A tyrosine lies at the heart of this site on the PRD domain-containing protein from Pediococcus parvulus, and both helices of the starting minibinder lean on it. Around it the target offers a hydrophobic patch and several arginines.

Target sequence: MHFINAKGVDAESDPTDTLSMKVNRIVNAVFKEYGIKRNLNNQNYFDRLMIHLQYLVERVQNKTLDDHVLNNNIEQDFHRLYPKSYEISGKICGQLESNLKITLNENERVYFIIHIQRLIQESENVLP

Starting binder: MKTKKEKEKEKEFFEALAVVLESLVREAKEEGKNPKGKGYYKNFFIDELKDYLSDDGLPPSVRKQFEETLKELQ

Predicted starting complex, target first:
Amino acid sequence: MHFINAKGVDAESDPTDTLSMKVNRIVNAVFKEYGIKRNLNNQNYFDRLMIHLQYLVERVQNKTLDDHVLNNNIEQDFHRLYPKSYEISGKICGQLESNLKITLNENERVYFIIHIQRLIQESENVLP
Amino acid sequence: MKTKKEKEKEKEFFEALAVVLESLVREAKEEGKNPKGKGYYKNFFIDELKDYLSDDGLPPSVRKQFEETLKELQ
Repeated sequence: MHFINAKGVDAESDPTDTLSMKVNRIVNAVFKEYGIKRNLNNQNYFDRLMIHLQYLVERVQNKTLDDHVLNNNIEQDFHRLYPKSYEISGKICGQLESNLKITLNENERVYFIIHIQRLIQESENVLP
Repeated sequence: MKTKKEKEKEKEFFEALAVVLESLVREAKEEGKNPKGKGYYKNFFIDELKDYLSDDGLPPSVRKQFEETLKELQ
């Protein structure tokens, strides 16, 4: 049972929920482009990525996103090692930066690449 | 069964991950000093480290580093 209490269920004015829907739409659109779907083989990595995205949303809302640029070349190492994961992550990060008016530092972008690589590695069984 | 080439690429992946994760954990510790965010990213990275440590392909040096980092966070 139990009905959803309309007064307490959806704070429609909650900026975090609205921003979360925008982030989810961006990520899902890119995943659809690349044929990435949540399945039994990748669900743990898929769900961890979504948790990371919720933390990103919260930091954006609280204006606590670190915008320091760390000077290292690890992002280019991942471009060389995992070009597909680099490409997919770059599209997601680029759209997040544009639509949310934020700048992700290199370590955040690399950690997205890492999440995507783990996700793709687990979902390779979805290729034709 | 991983090939020698796949094992070497995996080793490079984890070594690069170790560098990035060290920086992100440091960042998370600084954010944890914020009363609203105390422990929030710290708990996320504790879970991430435990997951990485469950991987048998984790190179020994990276495993040692992650174990030390996890101890610091807990």

Every complex here is a model, and every binding outcome is predicted from such models rather than measured.

The binder's first helix runs from target Leu81 and Phe78 past Ile114 to that tyrosine, Tyr111. Its second helix faces target Arg48, His52, Tyr55 and Arg118. Edits are always to the binder, and each mutant is compared with the baseline, the best design so far.

## Mutant 1: Val20 and Tyr41

The edits are valine 20 to histidine and tyrosine 41 to glutamate. Val20 sits among target Ile74, Asn107, Val110 and Tyr111, while Tyr41 rests on target Tyr55 and Arg59. Computed binding drops sharply. The model cannot place this mutant reliably. A polar ring may fit badly in valine's largely hydrophobic niche, but either edit could be responsible.

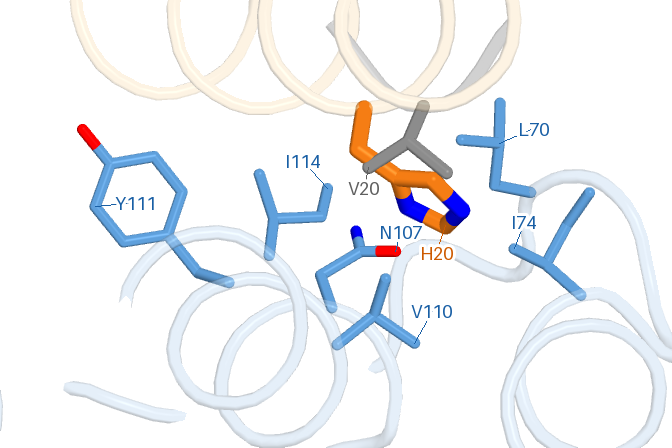
Valine 20 to histidine, with the old side chain gray, the new one orange, and target residues including Val110 and Tyr111 blue. Throughout, dashed lines are the polar contacts of just the one model drawn; a bond that most other predictions lack is treated as absent in the text.

## Mutant 2: Leu17

Leucine 17 to methionine changes a first-helix residue lying against target Tyr111 and Ile114. The mutant comes out behind in the prediction. Its placement is uncertain, so it is only an inference that branched leucine fits this surface better than flexible methionine.

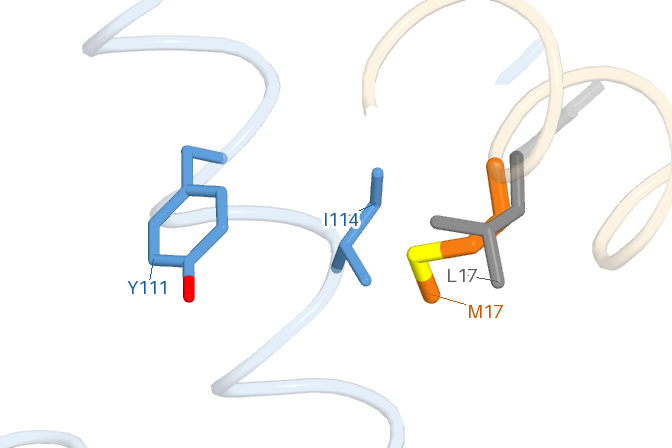
Leucine 17 to methionine, beside target Tyr111 and Ile114.

## Mutant 3: Leu24 and Glu31

Leucine 24 to glutamate comes with glutamate 31 to histidine. Leu24 touches target Asn107 and Tyr111, and Glu31, in a loop, forms a salt bridge with target Arg59. The pair falls far behind in the prediction, with no dependable bound arrangement. Putting an acid near target Glu108 could be costly, as could giving up the salt bridge.

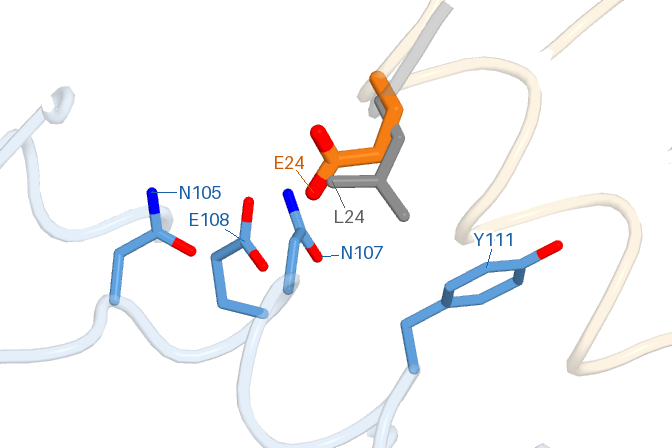
Leucine 24 to glutamate, overlaid on the baseline's pose, with target Asn107, Glu108 and Tyr111.

## Mutant 4: Glu12

Glutamate 12 to isoleucine replaces a first-helix side chain resting on target Leu81. Computed binding goes up, and this becomes the baseline. Ile12 keeps that contact and reaches target Asp77. A hydrocarbon side chain probably suits the leucine better, and it removes a negative charge near the aspartate.

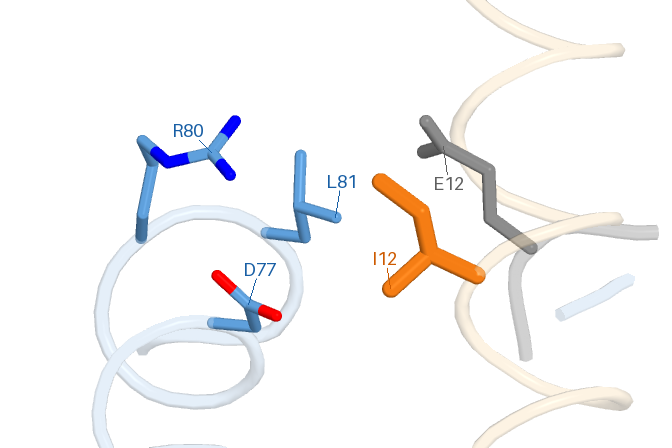
Glutamate 12 to isoleucine, with target Asp77, Arg80 and Leu81.

## Mutant 5: Tyr52

The edit is tyrosine 52 to glutamate, on the second helix, where the tyrosine leans on target Arg118 and hydrogen-bonds to it. This mutant comes out ahead in the prediction, so Glu52 joins Ile12 in the baseline. Glu52 forms a salt bridge with that arginine, while binder Asp51 loses its own. Position 52 may be the better place from which to pair with the charge.

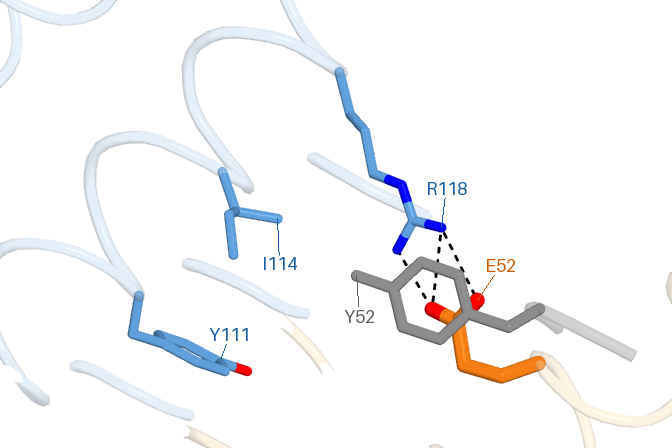
Tyrosine 52 to glutamate, with target Tyr111, Ile114 and Arg118.

## Mutant 6: Ala16 and Glu48

This mutant combines alanine 16 to glutamine with glutamate 48 to glutamine. Ala16 faces target Ile74 and Phe78; Glu48 lies against target Arg48 and hydrogen-bonds to target Tyr111 and His115. Computed binding goes down. Gln16 keeps the same neighbors, while Gln48 loses touch with Tyr111. That loss, the missing charge or a polar amide on the hydrophobic patch could each contribute.

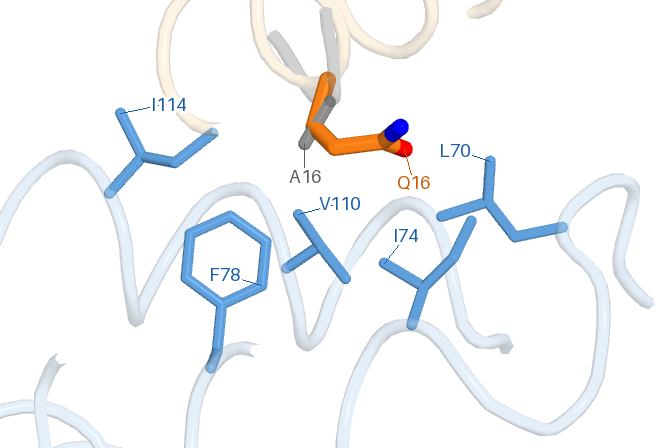
Alanine 16 to glutamine, near target Ile74, Phe78 and Val110.

## Mutant 7: Glu27 and Glu52

Glutamate 27 to phenylalanine is paired with glutamate 52 to aspartate. Glu27 bridges to target Arg59 despite lying near acidic Asp66 and Glu108, and Glu52 bridges to target Arg118. The prediction puts the mutant behind. Phe27 touches target Asp66 but cannot form a salt bridge, whereas Asp52 keeps its own. The lost pairing is a plausible cause, though the shorter acid may also matter.

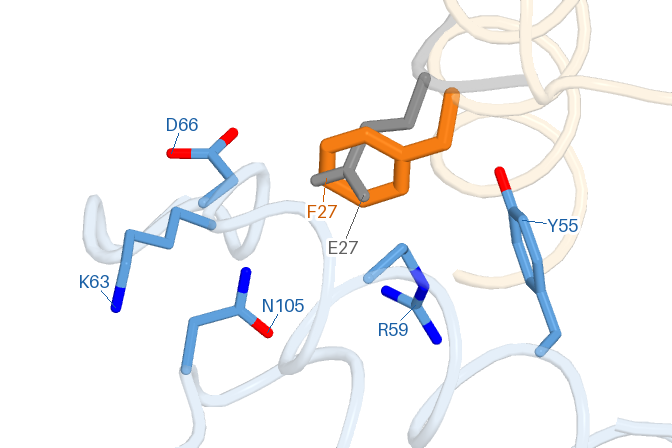
Glutamate 27 to phenylalanine, near target Tyr55, Arg59 and Asp66.

## Mutant 8: Tyr41

Tyrosine 41 to glutamine swaps a second-helix residue that touches target Tyr55 and hydrogen-bonds to its backbone. Computed binding is about level, and the baseline stays. Gln41 still touches Tyr55 without that bond, suggesting that an aromatic ring is dispensable here.

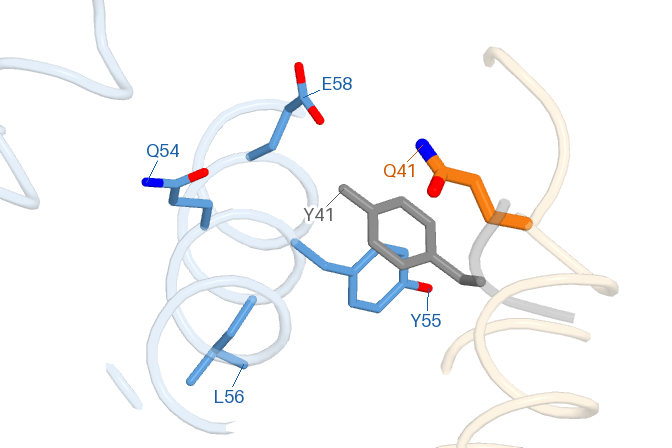
Tyrosine 41 to glutamine, with target Gln54, Tyr55 and Glu58.

## Mutant 9: Ser23

Serine 23 to glutamate alters a first-helix residue hydrogen-bonded to target Asn107. The prediction hardly moves, and the edit is not kept. Glu23 loses the bond and approaches the like charge of target Asp66, but gains contact with target Leu70. Binder Arg26 also pairs with Asp66, so gains and losses may cancel.

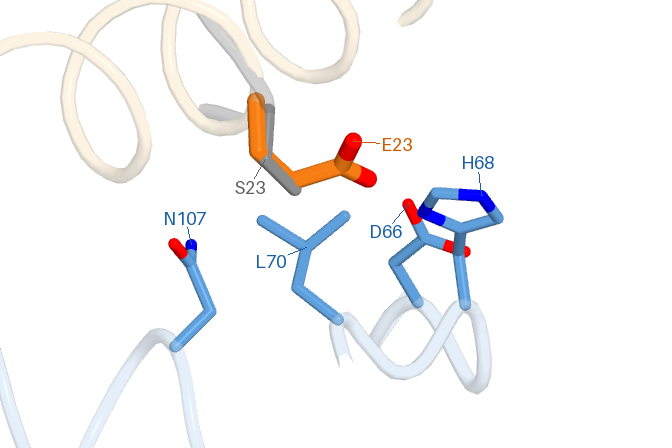
Serine 23 to glutamate, among target Asp66, His68, Leu70 and Asn107.

## Mutant 10: Lys9

The edit is lysine 9 to aspartate, early in the first helix. The lysine lies along target Leu81 and Tyr82, with backbone-involving hydrogen bonds to both. Computed binding falls. Asp9 retains only its packing against Leu81, probably because it is short and its side chain cannot donate a hydrogen bond to a backbone carbonyl.

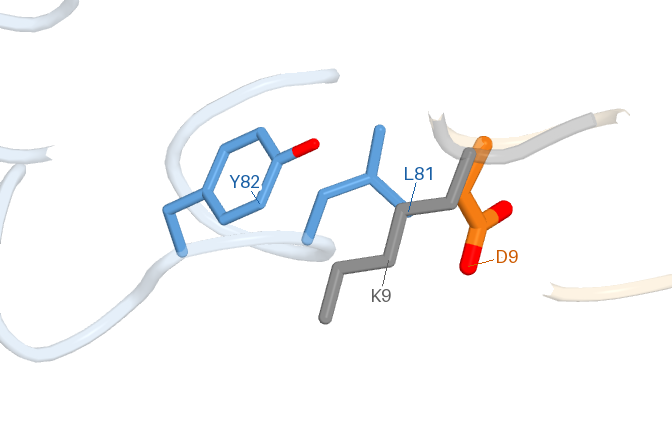
Lysine 9 to aspartate, beside target Leu81 and Tyr82.

## Mutant 11: Ile12 and Glu27

Here isoleucine 12 to glutamate accompanies glutamate 27 to aspartate. Ile12 covers target Asp77 and Leu81, and Glu27 pairs with target Arg59. The mutant comes out far behind in the prediction. Glu12 touches only Leu81, and Asp27 makes no lasting contact. Undoing the earlier gain likely explains part of the drop, and aspartate seems too short to reach the arginine.

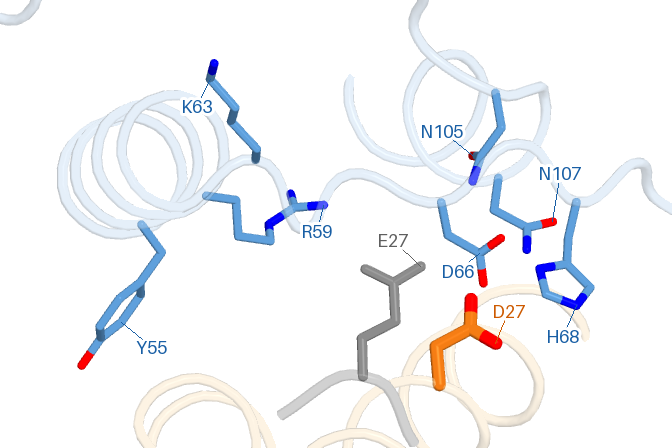
Glutamate 27 to aspartate, with target Arg59, Lys63 and Asp66.

## Mutant 12: Val20 and Glu48

The edits are valine 20 to leucine and glutamate 48 to proline. Val20 nestles against target Asn107, Val110 and Tyr111, and Glu48 hydrogen-bonds to target Tyr111 and His115. Computed binding goes down steeply. The binder shifts on the target, Leu20 reaches target Ile114, and Pro48 makes neither hydrogen bond. Proline may distort the second helix and leucine may crowd its niche; their effects cannot be separated.

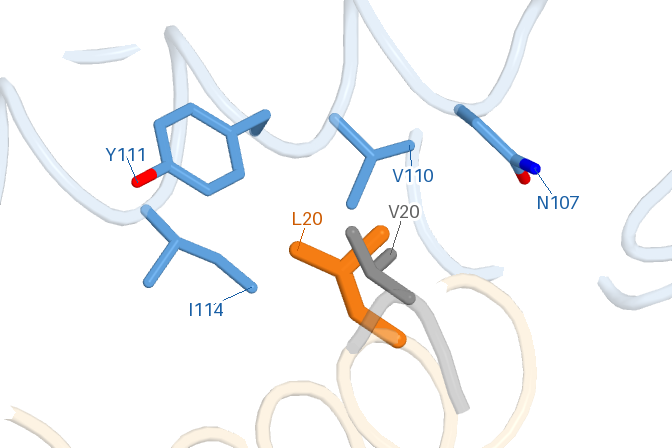
Valine 20 to leucine, among target Asn107, Val110, Tyr111 and Ile114.

## Mutant 13: Leu24

Leucine 24 to tyrosine enlarges a first-helix residue touching target Glu108 and Tyr111. The prediction is essentially a tie, so leucine stays. Tyr24 keeps those contacts and adds hydrogen bonds to target His52 and Glu108. There appears to be room for a ring, but the bonds may only repay the cost of taking polar groups out of water.

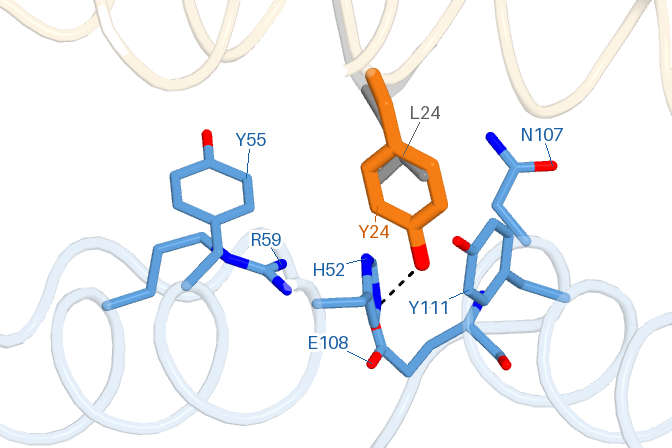
Leucine 24 to tyrosine, with target His52, Glu108 and Tyr111.

## Mutant 14: Leu21

Leucine 21 to tryptophan changes a first-helix residue that just grazes target Tyr111. This one trails the baseline in the prediction. Trp21 finds no stable partner on the target, and binder Val20 loses target Asn107. The bulky ring may disturb how the helix sits.

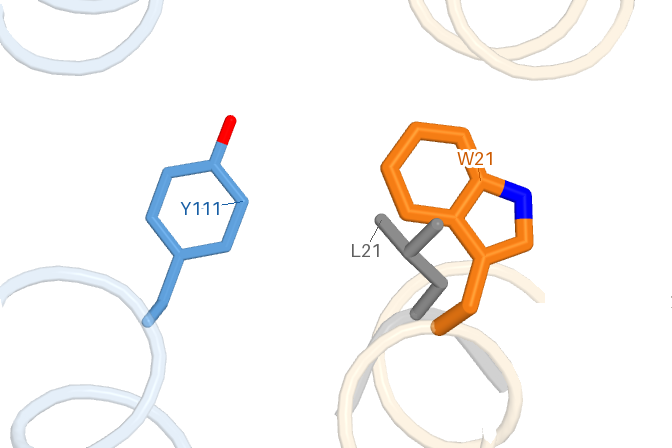
Leucine 21 to tryptophan, beside target Tyr111.

## Mutant 15: Phe14

The edit is phenylalanine 14 to asparagine, at a first-helix position that only brushes target Arg118. Computed binding declines. Asn14 has no persistent target contact, and so small a contact change explains little. Phenylalanine may instead support the binder's own fold.

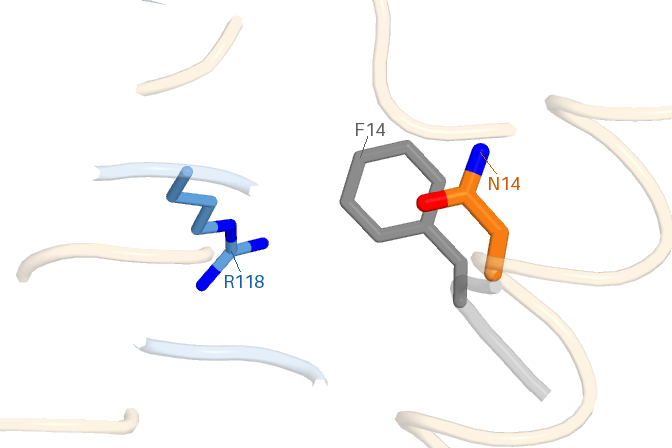
Phenylalanine 14 to asparagine, near target Arg118.

## Mutant 16: Phe44 and Asp55

Phenylalanine 44 to histidine comes with aspartate 55 to glutamate. Phe44, on the second helix, meets target Arg48, Ile51 and His52, while Asp55 sits in a loop with no regular target partner. The mutant comes out ahead in the prediction, and both edits enter the baseline. His44 preserves the packing and adds a hydrogen bond to His52, while Glu55 skims target Tyr45. Binder Leu21 and Phe45 also settle against target Tyr111 and His52, respectively. A ring that both packs and hydrogen-bonds is an attractive explanation, but neither edit is tested alone.

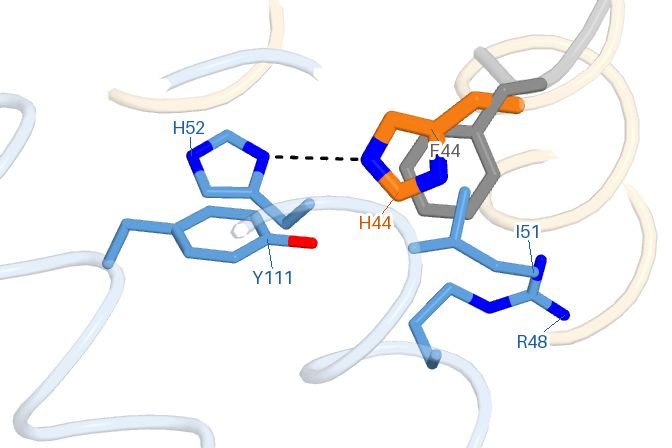
Phenylalanine 44 to histidine, with target Arg48, Ile51, His52 and Tyr111.

## Mutant 17: Glu6

Glutamate 6 to glutamine neutralizes a first-helix residue that stands clear of the target. Computed binding is about unchanged, and the baseline holds. Gln6 also stays clear, so its charge probably matters little.

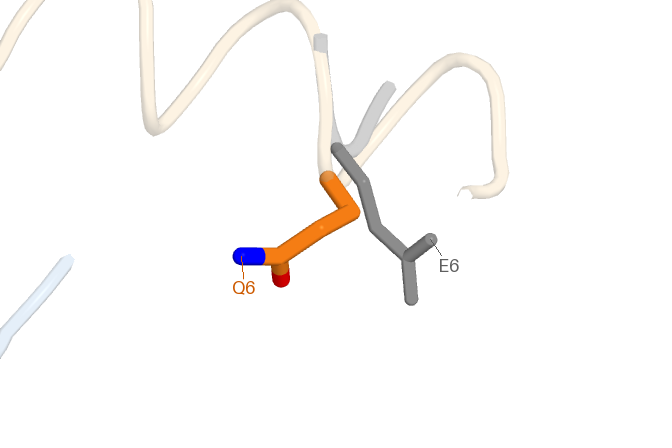
Glutamate 6 to glutamine, with no target residue near enough to draw.

## Mutant 18: Tyr41

The edit is tyrosine 41 to phenylalanine. In this baseline the tyrosine rests on target Tyr55 and Glu58 and hydrogen-bonds to the latter. The prediction places the mutant behind. Phe41 keeps Tyr55 but loses Glu58. Since glutamine is tolerated on an earlier baseline, a polar tip able to donate a hydrogen bond may matter more than the ring.

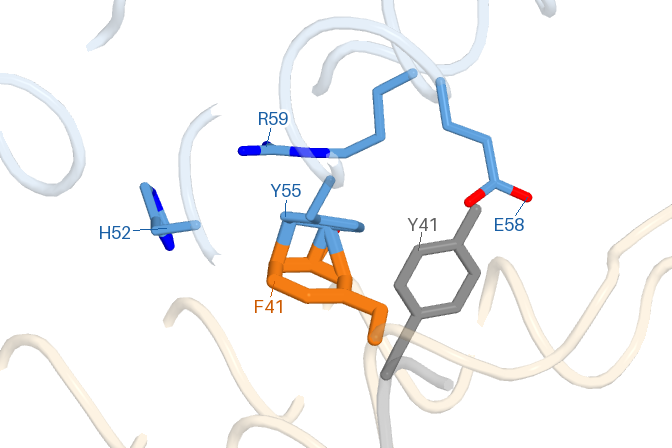
Tyrosine 41 to phenylalanine, with target Tyr55, Glu58 and Arg59.

## Mutant 19: Ser23 and Phe45

Serine 23 to valine is combined with phenylalanine 45 to isoleucine. Ser23 now only glances off target Asn107, while Phe45 lies on target His52 and Tyr55. Computed binding holds roughly steady, and neither edit is kept. Val23 packs against target Asp66, His68 and Asn107, whereas Ile45 loses its hold on the target. A gain on one helix may offset a loss on the other.

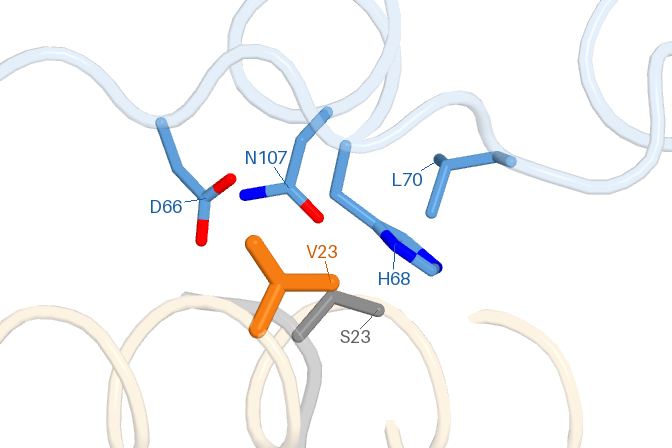
Serine 23 to valine, among target Asp66, His68, Leu70 and Asn107.

The best design overall is mutant 16, which carries glutamate 12 to isoleucine, phenylalanine 44 to histidine, tyrosine 52 to glutamate and aspartate 55 to glutamate. It comes out far ahead of the starting binder in the prediction, with a confidently modeled interface.

Final binder: MKTKKEKEKEKIFFEALAVVLESLVREAKEEGKNPKGKGYYKNHFIDELKDELSEDGLPPSVRKQFEETLKELQ

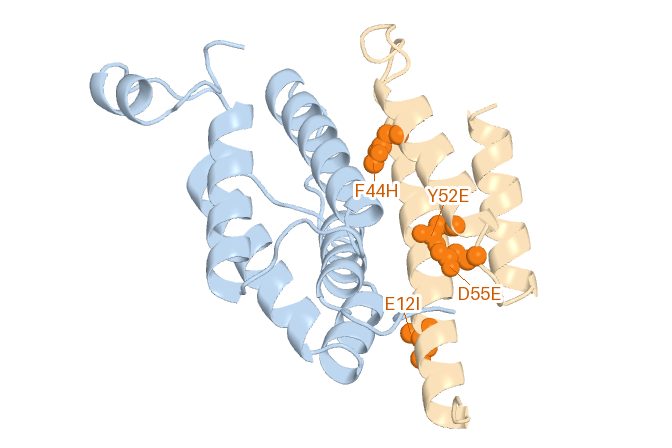
The final complex, with the target pale blue, the binder pale orange and side chains that differ from the start as orange spheres.

For this target, the predictions favor a hydrophobic face on the binder's first helix. Binder Ile12, Phe13, Ala16, Leu17, Val19, Val20 and Leu24 cover the surface from target Leu81 and Phe78 to Tyr111, with Phe14 and Leu21 apparently in support. Long charged side chains are favored at its ends: binder Lys9 for the backbone of target Leu81, and binder Glu27 for target Arg59.

On the second helix, the predictions favor polar partners. Binder Glu52 pairs with target Arg118, binder Glu48 hydrogen-bonds to target Tyr111 and His115, and position 41 seems to prefer a hydrogen-bond donor. Binder His44 suits target His52, though its predicted benefit is seen only alongside Glu55.

Binder positions 6 and 23 tolerate the edits tried, and position 24 accepts tyrosine. The predictions disfavor acids at 9 and 12, asparagine at 14, methionine at 17, tryptophan at 21 and phenylalanine at 41. On the weaker evidence of paired edits, they also argue against enlarging Val20, putting an acid at 24, or replacing Glu27 or Glu48.